Researcher: The target is a BLUF domain-containing protein from Chromobacteriaceae: MIRLIYSSALNPAYSVQELHGLLAGYRARNQRMGINSLLLLMNKDFLQMLEGEEAAVDELYDFIQHDQHHLQLTLLSRETVDEPCFPDQPLMFVDTEELARKLGHPVHLSNIALHGELDHAERAKRFVQEFINGKWHHHLPNGQNPQVVHRH

The starting nanobody, numbered sequentially along its chain, is: DVQLVESGGGLVQPGGSLRLSCVASGFTFSGSFMGWVRQAPGKGLEWVSYITRRSFTSYADSVEGRFAISRDNAKNTLYLQMNRLKPEDTAVYYCAKEYPPPDSLGDDGLDIAGQGTQVTVSS

Computed backbone of the complex, before any changes:
């Protein structure tokens, strides 16, 4: 089994509302391919993790690179893993702004249900933490830069 | 202009076999993930089988081991070989295309565009 981690930006031609309309289709596709996934949204940027059989995950990643809903797709990690961080989750979607409003505070790593204590699980948790802290966010075409700022 | 034309259905006895075909046009078939869905009388759409560009295949539990999906990219044609057919396989079978870009979605992200082909399994 492999875990593949990448970042991307929401195409500015689409709204977050329109993204919510696609999630059922993404979930069904991932289930058909035996892929579990995490999709984090913050400031119209994504961090996504895919876990599954190597051929399936690699093919899905190649297919996603032609998906018009994602821009500036950047591979961050590809590793062999022996246990999943999110078993039985074809798509775990987290809108971090929505979750922060429900919690009454900024999202922390502990608010995202990731499993495992092994080194590869700790690496996955580190990617999530760093994304929440503002790493790997993308600039939109034509110089727009959705910024993640830890300020009050 | 996506067109999907299903054929190969018919009346067959339990335990029999059929091979369905779907000829595609109006999109790049070789770049698309494809599937079969079915609708039994009075039921909603049910996913049956799925094939990716590189021929990764998967099946609903109810048909695994009995059905085989395949594709011929040179002919823009999707196939479903159905063996050991059961009365509960009776349905209209539709060829379906995965998003993106779909102009109309089913709940599962597989779009149908054809009239389907009737499969009836009866003694």
């Amino acid at each position: 089994m492999i875990r593949l981690i990448y970042s991307s930006a929401l195409n500015p031609a689409y709204s977050v509302q329109e993204l919510h309309g696609l999630l059922a289709g993404y979930r069904a596709r991932n289930q058909r391919m035996g892929i579990n996934s995490l999709l984090l949204l913050m400031n119209k940027d994504f961090l996504q993790m895919l876990e599954g059989e190597e051929a399936a995950v690699d093919e899905l990643y190649d297919f996603i690179q032609h998906d018009q809903h994602h821009l500036q797709l950047t591979l961050l990690s590809r590793e062999t893993v022996d246990e999943p961080c999110f078993p039985d989750q074809p798509l775990m979607f987290v809108d971090t702004e929505e979750l922060a409003r429900k919690l009454g505070h900024p999202v922390h790593l502990s608010n995202i249900a990731l499993h495992g204590e092994l080194d590869h699980a700790e690496r996955a948790k580190r990617f999530v933490q760093e994304f929440i802290n503002g790493k790997w966010h993308h600039h939109l075409p034509n110089g727009q830069n959705p910024q993640v700022v830890h300020r009050h | 202009d996506v067109q999907l034309v299903e054929s190969g259905g018919g009346l067959v006895q339990p335990g029999g076999s059929l091979r369905l075909s779907c000829v595609a046009s109006g999109f790049t078939f070789s770049g698309s993930f494809m599937g079969w869905v079915r609708q039994a009388p009075g039921k909603g759409l049910e996913w049956v089988s799925y094939i990716t560009r590189r021929s990764f295949t998967s099946y609903a539990d109810s048909v695994e081991g009995r059905f085989a999906i395949s594709r011929d990219n040179a002919k823009n044609t999707l196939y479903l070989q159905m063996n050991r057919l059961k009365p509960e396989d009776t349905a209209v079978y539709y060829c379906a295309k995965e998003y993106p870009p779909p102009d109309s979605l089913g709940d599962d992200g597989l779009d149908i565009a054809g009239q389907g082909t009737q499969v009836t399994v009866s003694s």

Modeller: The structures and binding effects discussed here are plausible, but all are computed rather than measured.

Researcher: What does the binder replacement F56K do?

Modeller: Phe56 rests against the target's Met33 and Ala56. With lysine, the design ranks lower than the start. No reliable pose emerges, perhaps because a charge suits this nonpolar patch poorly.

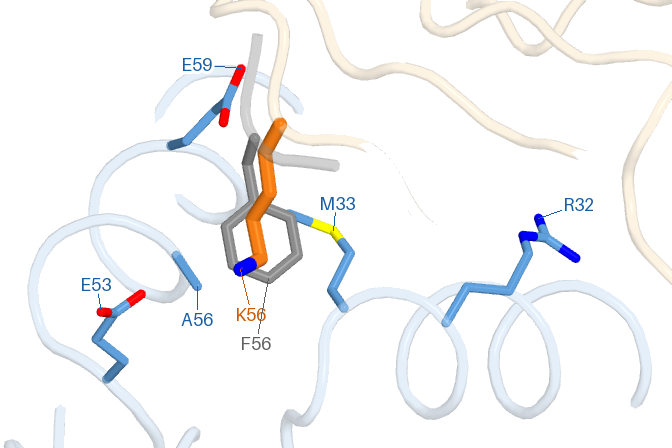
F56K, with the old side chain gray, the new one orange, and target residues, including Met33 and Ala56, blue. Dashes in these pictures mark polar contacts in a single prediction; a bond that most other predictions lack is treated as absent in the text.

Researcher: And R54H?

Modeller: Arg54 forms a salt bridge with target Asp62, and meets Glu59 through packing and a backbone hydrogen bond. Predicted affinity decreases, and the pose is uncertain. Histidine, shorter and mostly neutral, probably cannot maintain the charge pairing.

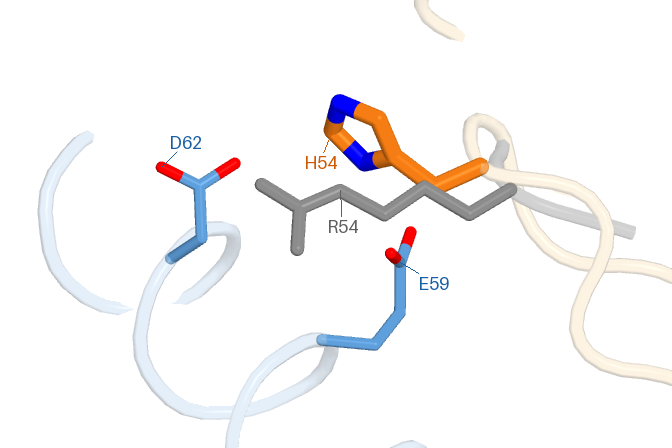
R54H beside target Glu59 and Asp62.

Researcher: What about T52Y with D108Q?

Modeller: Thr52 touches target Met33 and hydrogen-bonds to Glu59, while the binder's Asp108 backbone bonds to target Arg32. The pair underperforms in silico, with no dependable pose. Tyrosine may be too bulky, but neither replacement is tested alone.

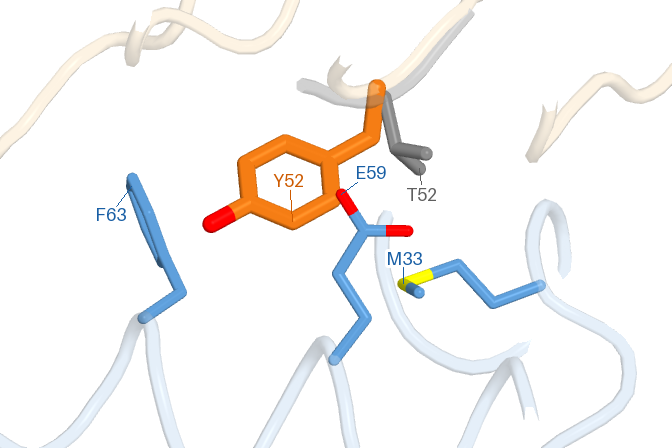
T52Y laid onto the earlier pose, near target Met33, Glu59 and Phe63.

Researcher: How do Y50F and S58D fare together?

Modeller: Tyr50 lies against target Arg32 and Met33, and the binder's Ser58 hydrogen-bonds to that arginine's backbone. This variant scores below the start, which remains the running best. It cannot be placed confidently, and either lost hydroxyl could matter.

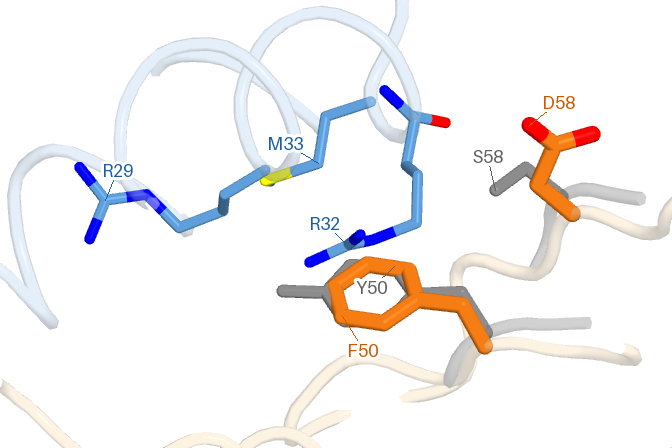
Y50F and S58D near target Arg29, Arg32 and Met33.

Researcher: What happens with L105A?

Modeller: Leu105 has no consistent contact with the target. The alanine variant ranks higher and becomes the running best. Ala105 only grazes target Gly21, so the contacts don't explain the gain.

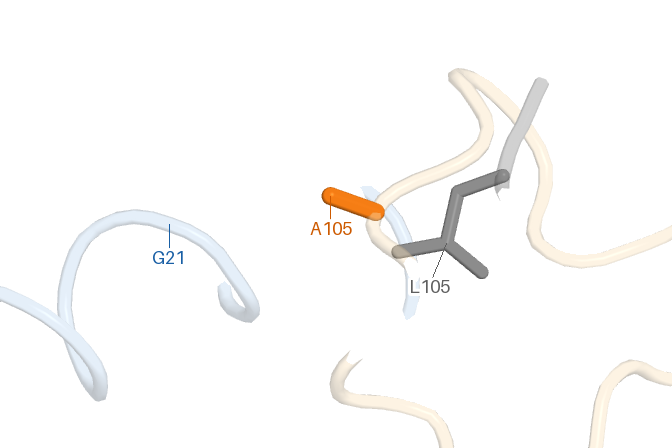
L105A beside target Gly21.

Researcher: And F33P?

Modeller: Phe33 nestles against the target's Met33, Glu59 and Phe63. Proline scores far below the running best and yields no convincing pose. It likely removes a broad packing surface and may distort the backbone.

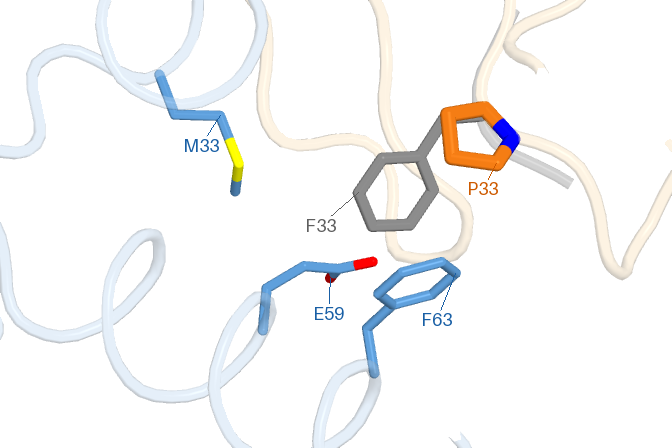
F33P with target Met33, Glu59 and Phe63.

Researcher: What comes of pairing P100I with D108G?

Modeller: Pro100 makes no lasting target contact, while Asp108 has its backbone bond to target Arg32. The pair is predicted to bind more tightly, and both replacements carry forward. Gly108 keeps that bond, and Ile100 packs against target Gly25, Tyr26 and Arg29. The added packing may be responsible, though this round cannot separate the two.

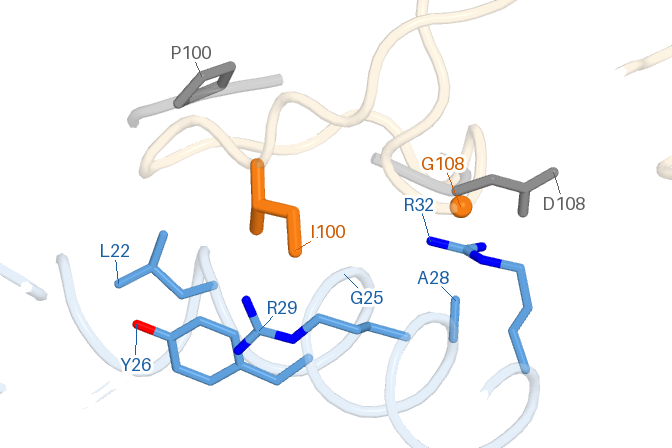
P100I and D108G near target Gly25, Tyr26, Arg29 and Arg32, with the old binder laid onto the new pose.

Researcher: How does I100Q compare?

Modeller: Ile100 covers that stretch of target helix, at Gly25, Tyr26 and Arg29. Predicted affinity decreases sharply with glutamine. There is no trustworthy pose, but a polar amide is presumably a poor substitute for hydrocarbon packing.

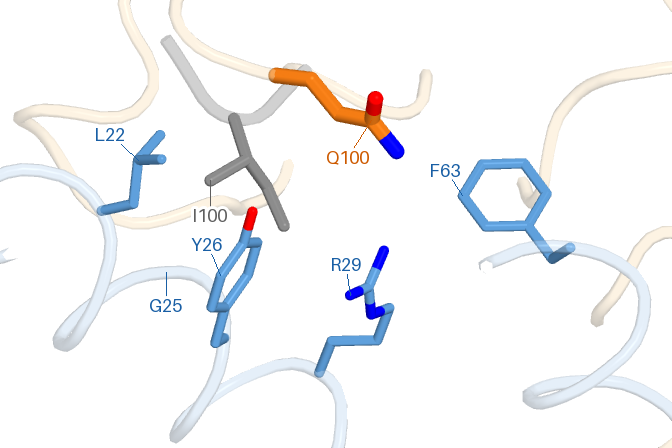
I100Q laid onto the earlier pose, near target Gly25, Tyr26 and Arg29.

Researcher: And P101G, next door?

Modeller: Pro101 just brushes target Gly21 and Leu22. Glycine outperforms it in silico and joins the running best. The contacts stay equally faint and offer no explanation, though a more flexible loop might settle more comfortably.

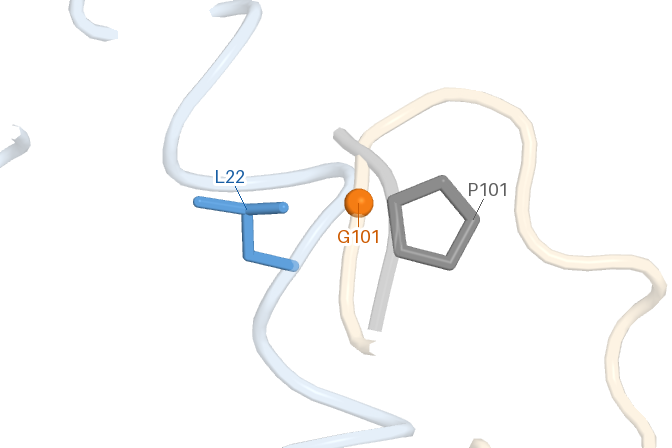
P101G beside target Leu22.

Researcher: What does I100L do?

Modeller: Ile100 sits on target Gly25, Tyr26 and Arg29. The leucine variant is predicted to bind more weakly. It reaches the same residues, but target Arg29 loses its packing with binder Phe33 and its salt bridge with binder Glu98. Branching may therefore influence how the neighbours fit.

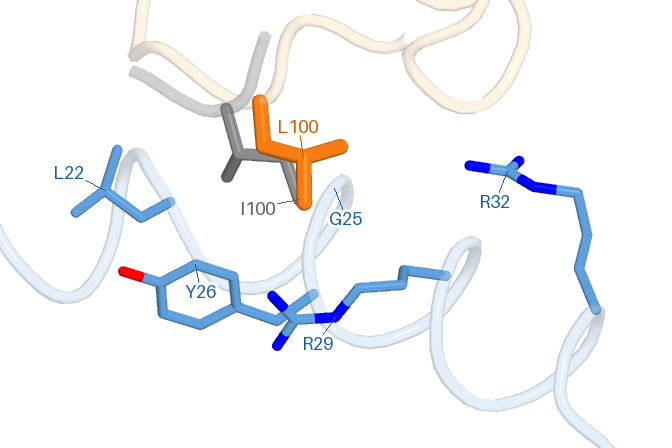
I100L with target Gly25, Tyr26 and Arg29.

Researcher: And going back to proline, I100P?

Modeller: This gives up the same isoleucine contacts along the helix, and the design ranks far lower. Pro100 reaches only target Tyr26, and binder Glu98 loses its salt bridge to target Arg29. Since Gly108 stays in place, this round shows that isoleucine itself contributes, probably through fuller packing.

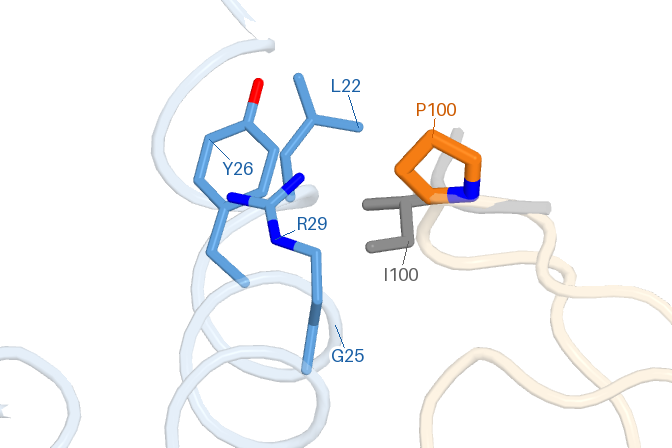
I100P near target Gly25, Tyr26 and Arg29.

Researcher: How about F56M?

Modeller: Phe56 leans on target Met33 and Ala56. Predicted affinity is about unchanged, so the running best keeps phenylalanine. Methionine touches both residues too. Taken with the lysine result, this suggests that nonpolar character matters more than an aromatic ring.

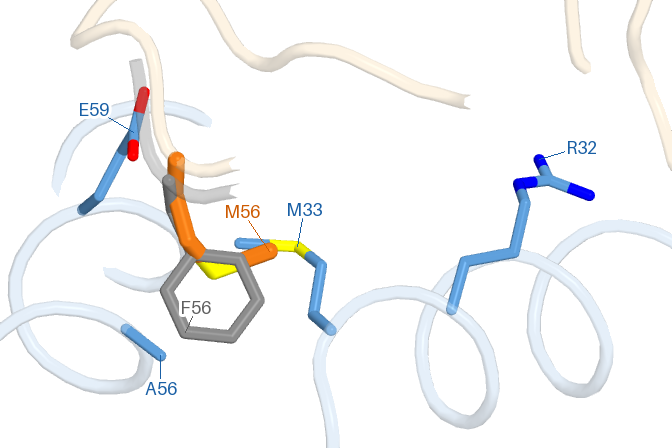
F56M beside target Met33 and Ala56.

Researcher: What is the effect of L110Q?

Modeller: Leu110 lies against target Arg32. Glutamine underperforms by a wide margin in silico, leaving the pose unresolved. Arginine has a hydrocarbon stem as well as a charged tip, and leucine plausibly offers it a better packing partner.

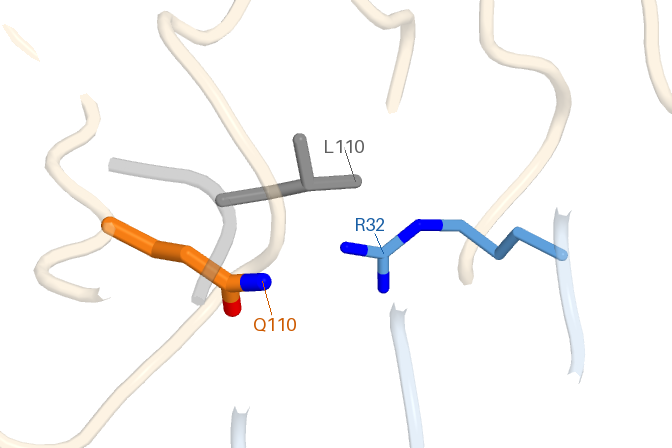
L110Q laid onto the earlier pose, beside target Arg32.

Researcher: And G108L?

Modeller: Gly108 hydrogen-bonds to target Arg32 through its backbone. Leucine ranks about level, so glycine stays. The bond persists, which may explain the tolerance. Elsewhere, binder Asp107 gains contact with target Ala24, while binder Phe33 loses contact with target Arg29.

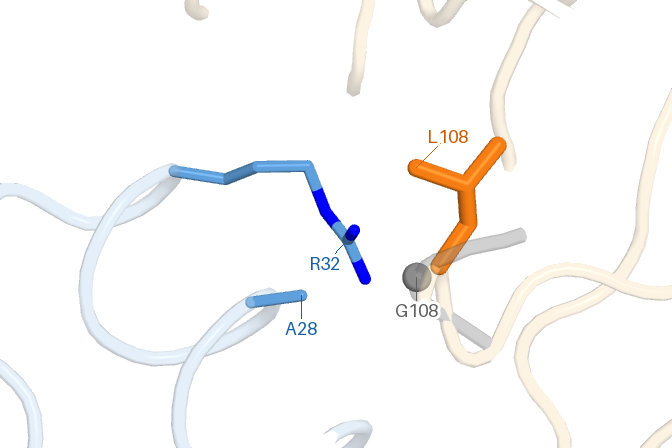
G108L near target Ala28 and Arg32.

Researcher: What about L110I?

Modeller: Leu110's partner is again target Arg32. Isoleucine scores below the running best. It still touches that arginine, so the contacts leave the drop unexplained, though its different branching may fit less snugly.

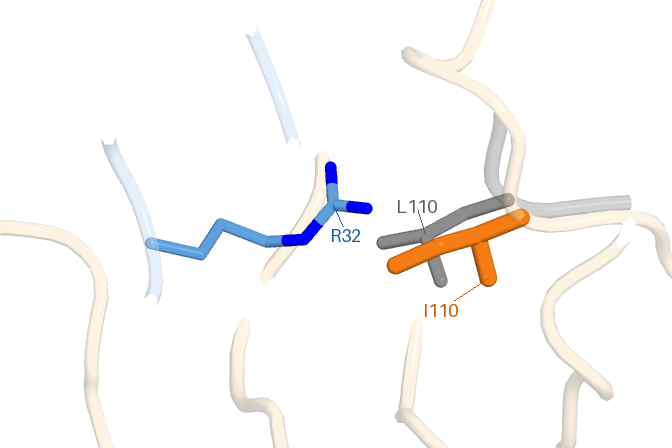
L110I beside target Arg32.

Researcher: Which design ranks highest overall?

Modeller: The one carrying L105A, P100I, D108G and P101G: DVQLVESGGGLVQPGGSLRLSCVASGFTFSGSFMGWVRQAPGKGLEWVSYITRRSFTSYADSVEGRFAISRDNAKNTLYLQMNRLKPEDTAVYYCAKEYIGPDSAGDGGLDIAGQGTQVTVSS

It ranks far above the start, and its interface is predicted with moderate confidence.

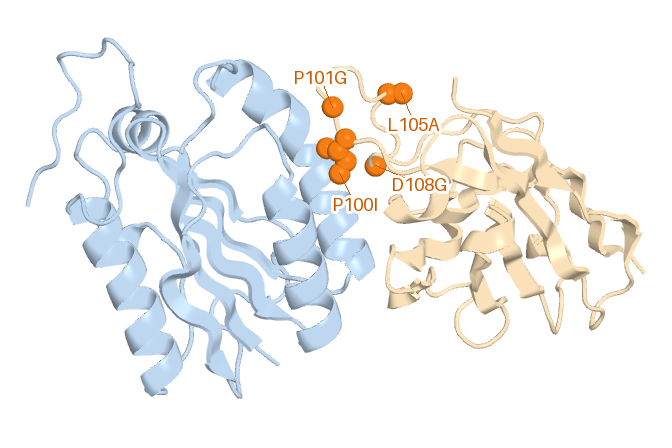
The whole final complex, with the target pale blue, the binder pale orange, and side chains that differ from the start as orange spheres.

Researcher: So what does this target want from a binder?

Modeller: The predictions favor well-shaped nonpolar side chains against its helices. On the binder, that means isoleucine at 100 for target Gly25, Tyr26 and Arg29, leucine at 110 for target Arg32, and phenylalanine at 33 for target Arg29, Met33, Glu59 and Phe63. Position 56 accepts phenylalanine or methionine, and the binder's Trp47 and Tyr50 add packing around target Arg32.

Polar contacts complete the modelled interface. The binder's Arg53 and Arg54 pair with target Asp62, and its Glu98 with target Arg29 and Arg32. Its Thr52 and Ser58 hydrogen-bond to target Glu59 and Arg32, respectively. Position 108 works through its backbone and accepts glycine or leucine, while small residues are favored at 101 and 105 for unclear reasons.

The predictions argue against proline at 33 or 100, glutamine at 100 or 110, lysine at 56 and histidine at 54. Even exchanging leucine and isoleucine at 100 or 110 lowers predicted affinity, so shape appears to count alongside hydrophobicity.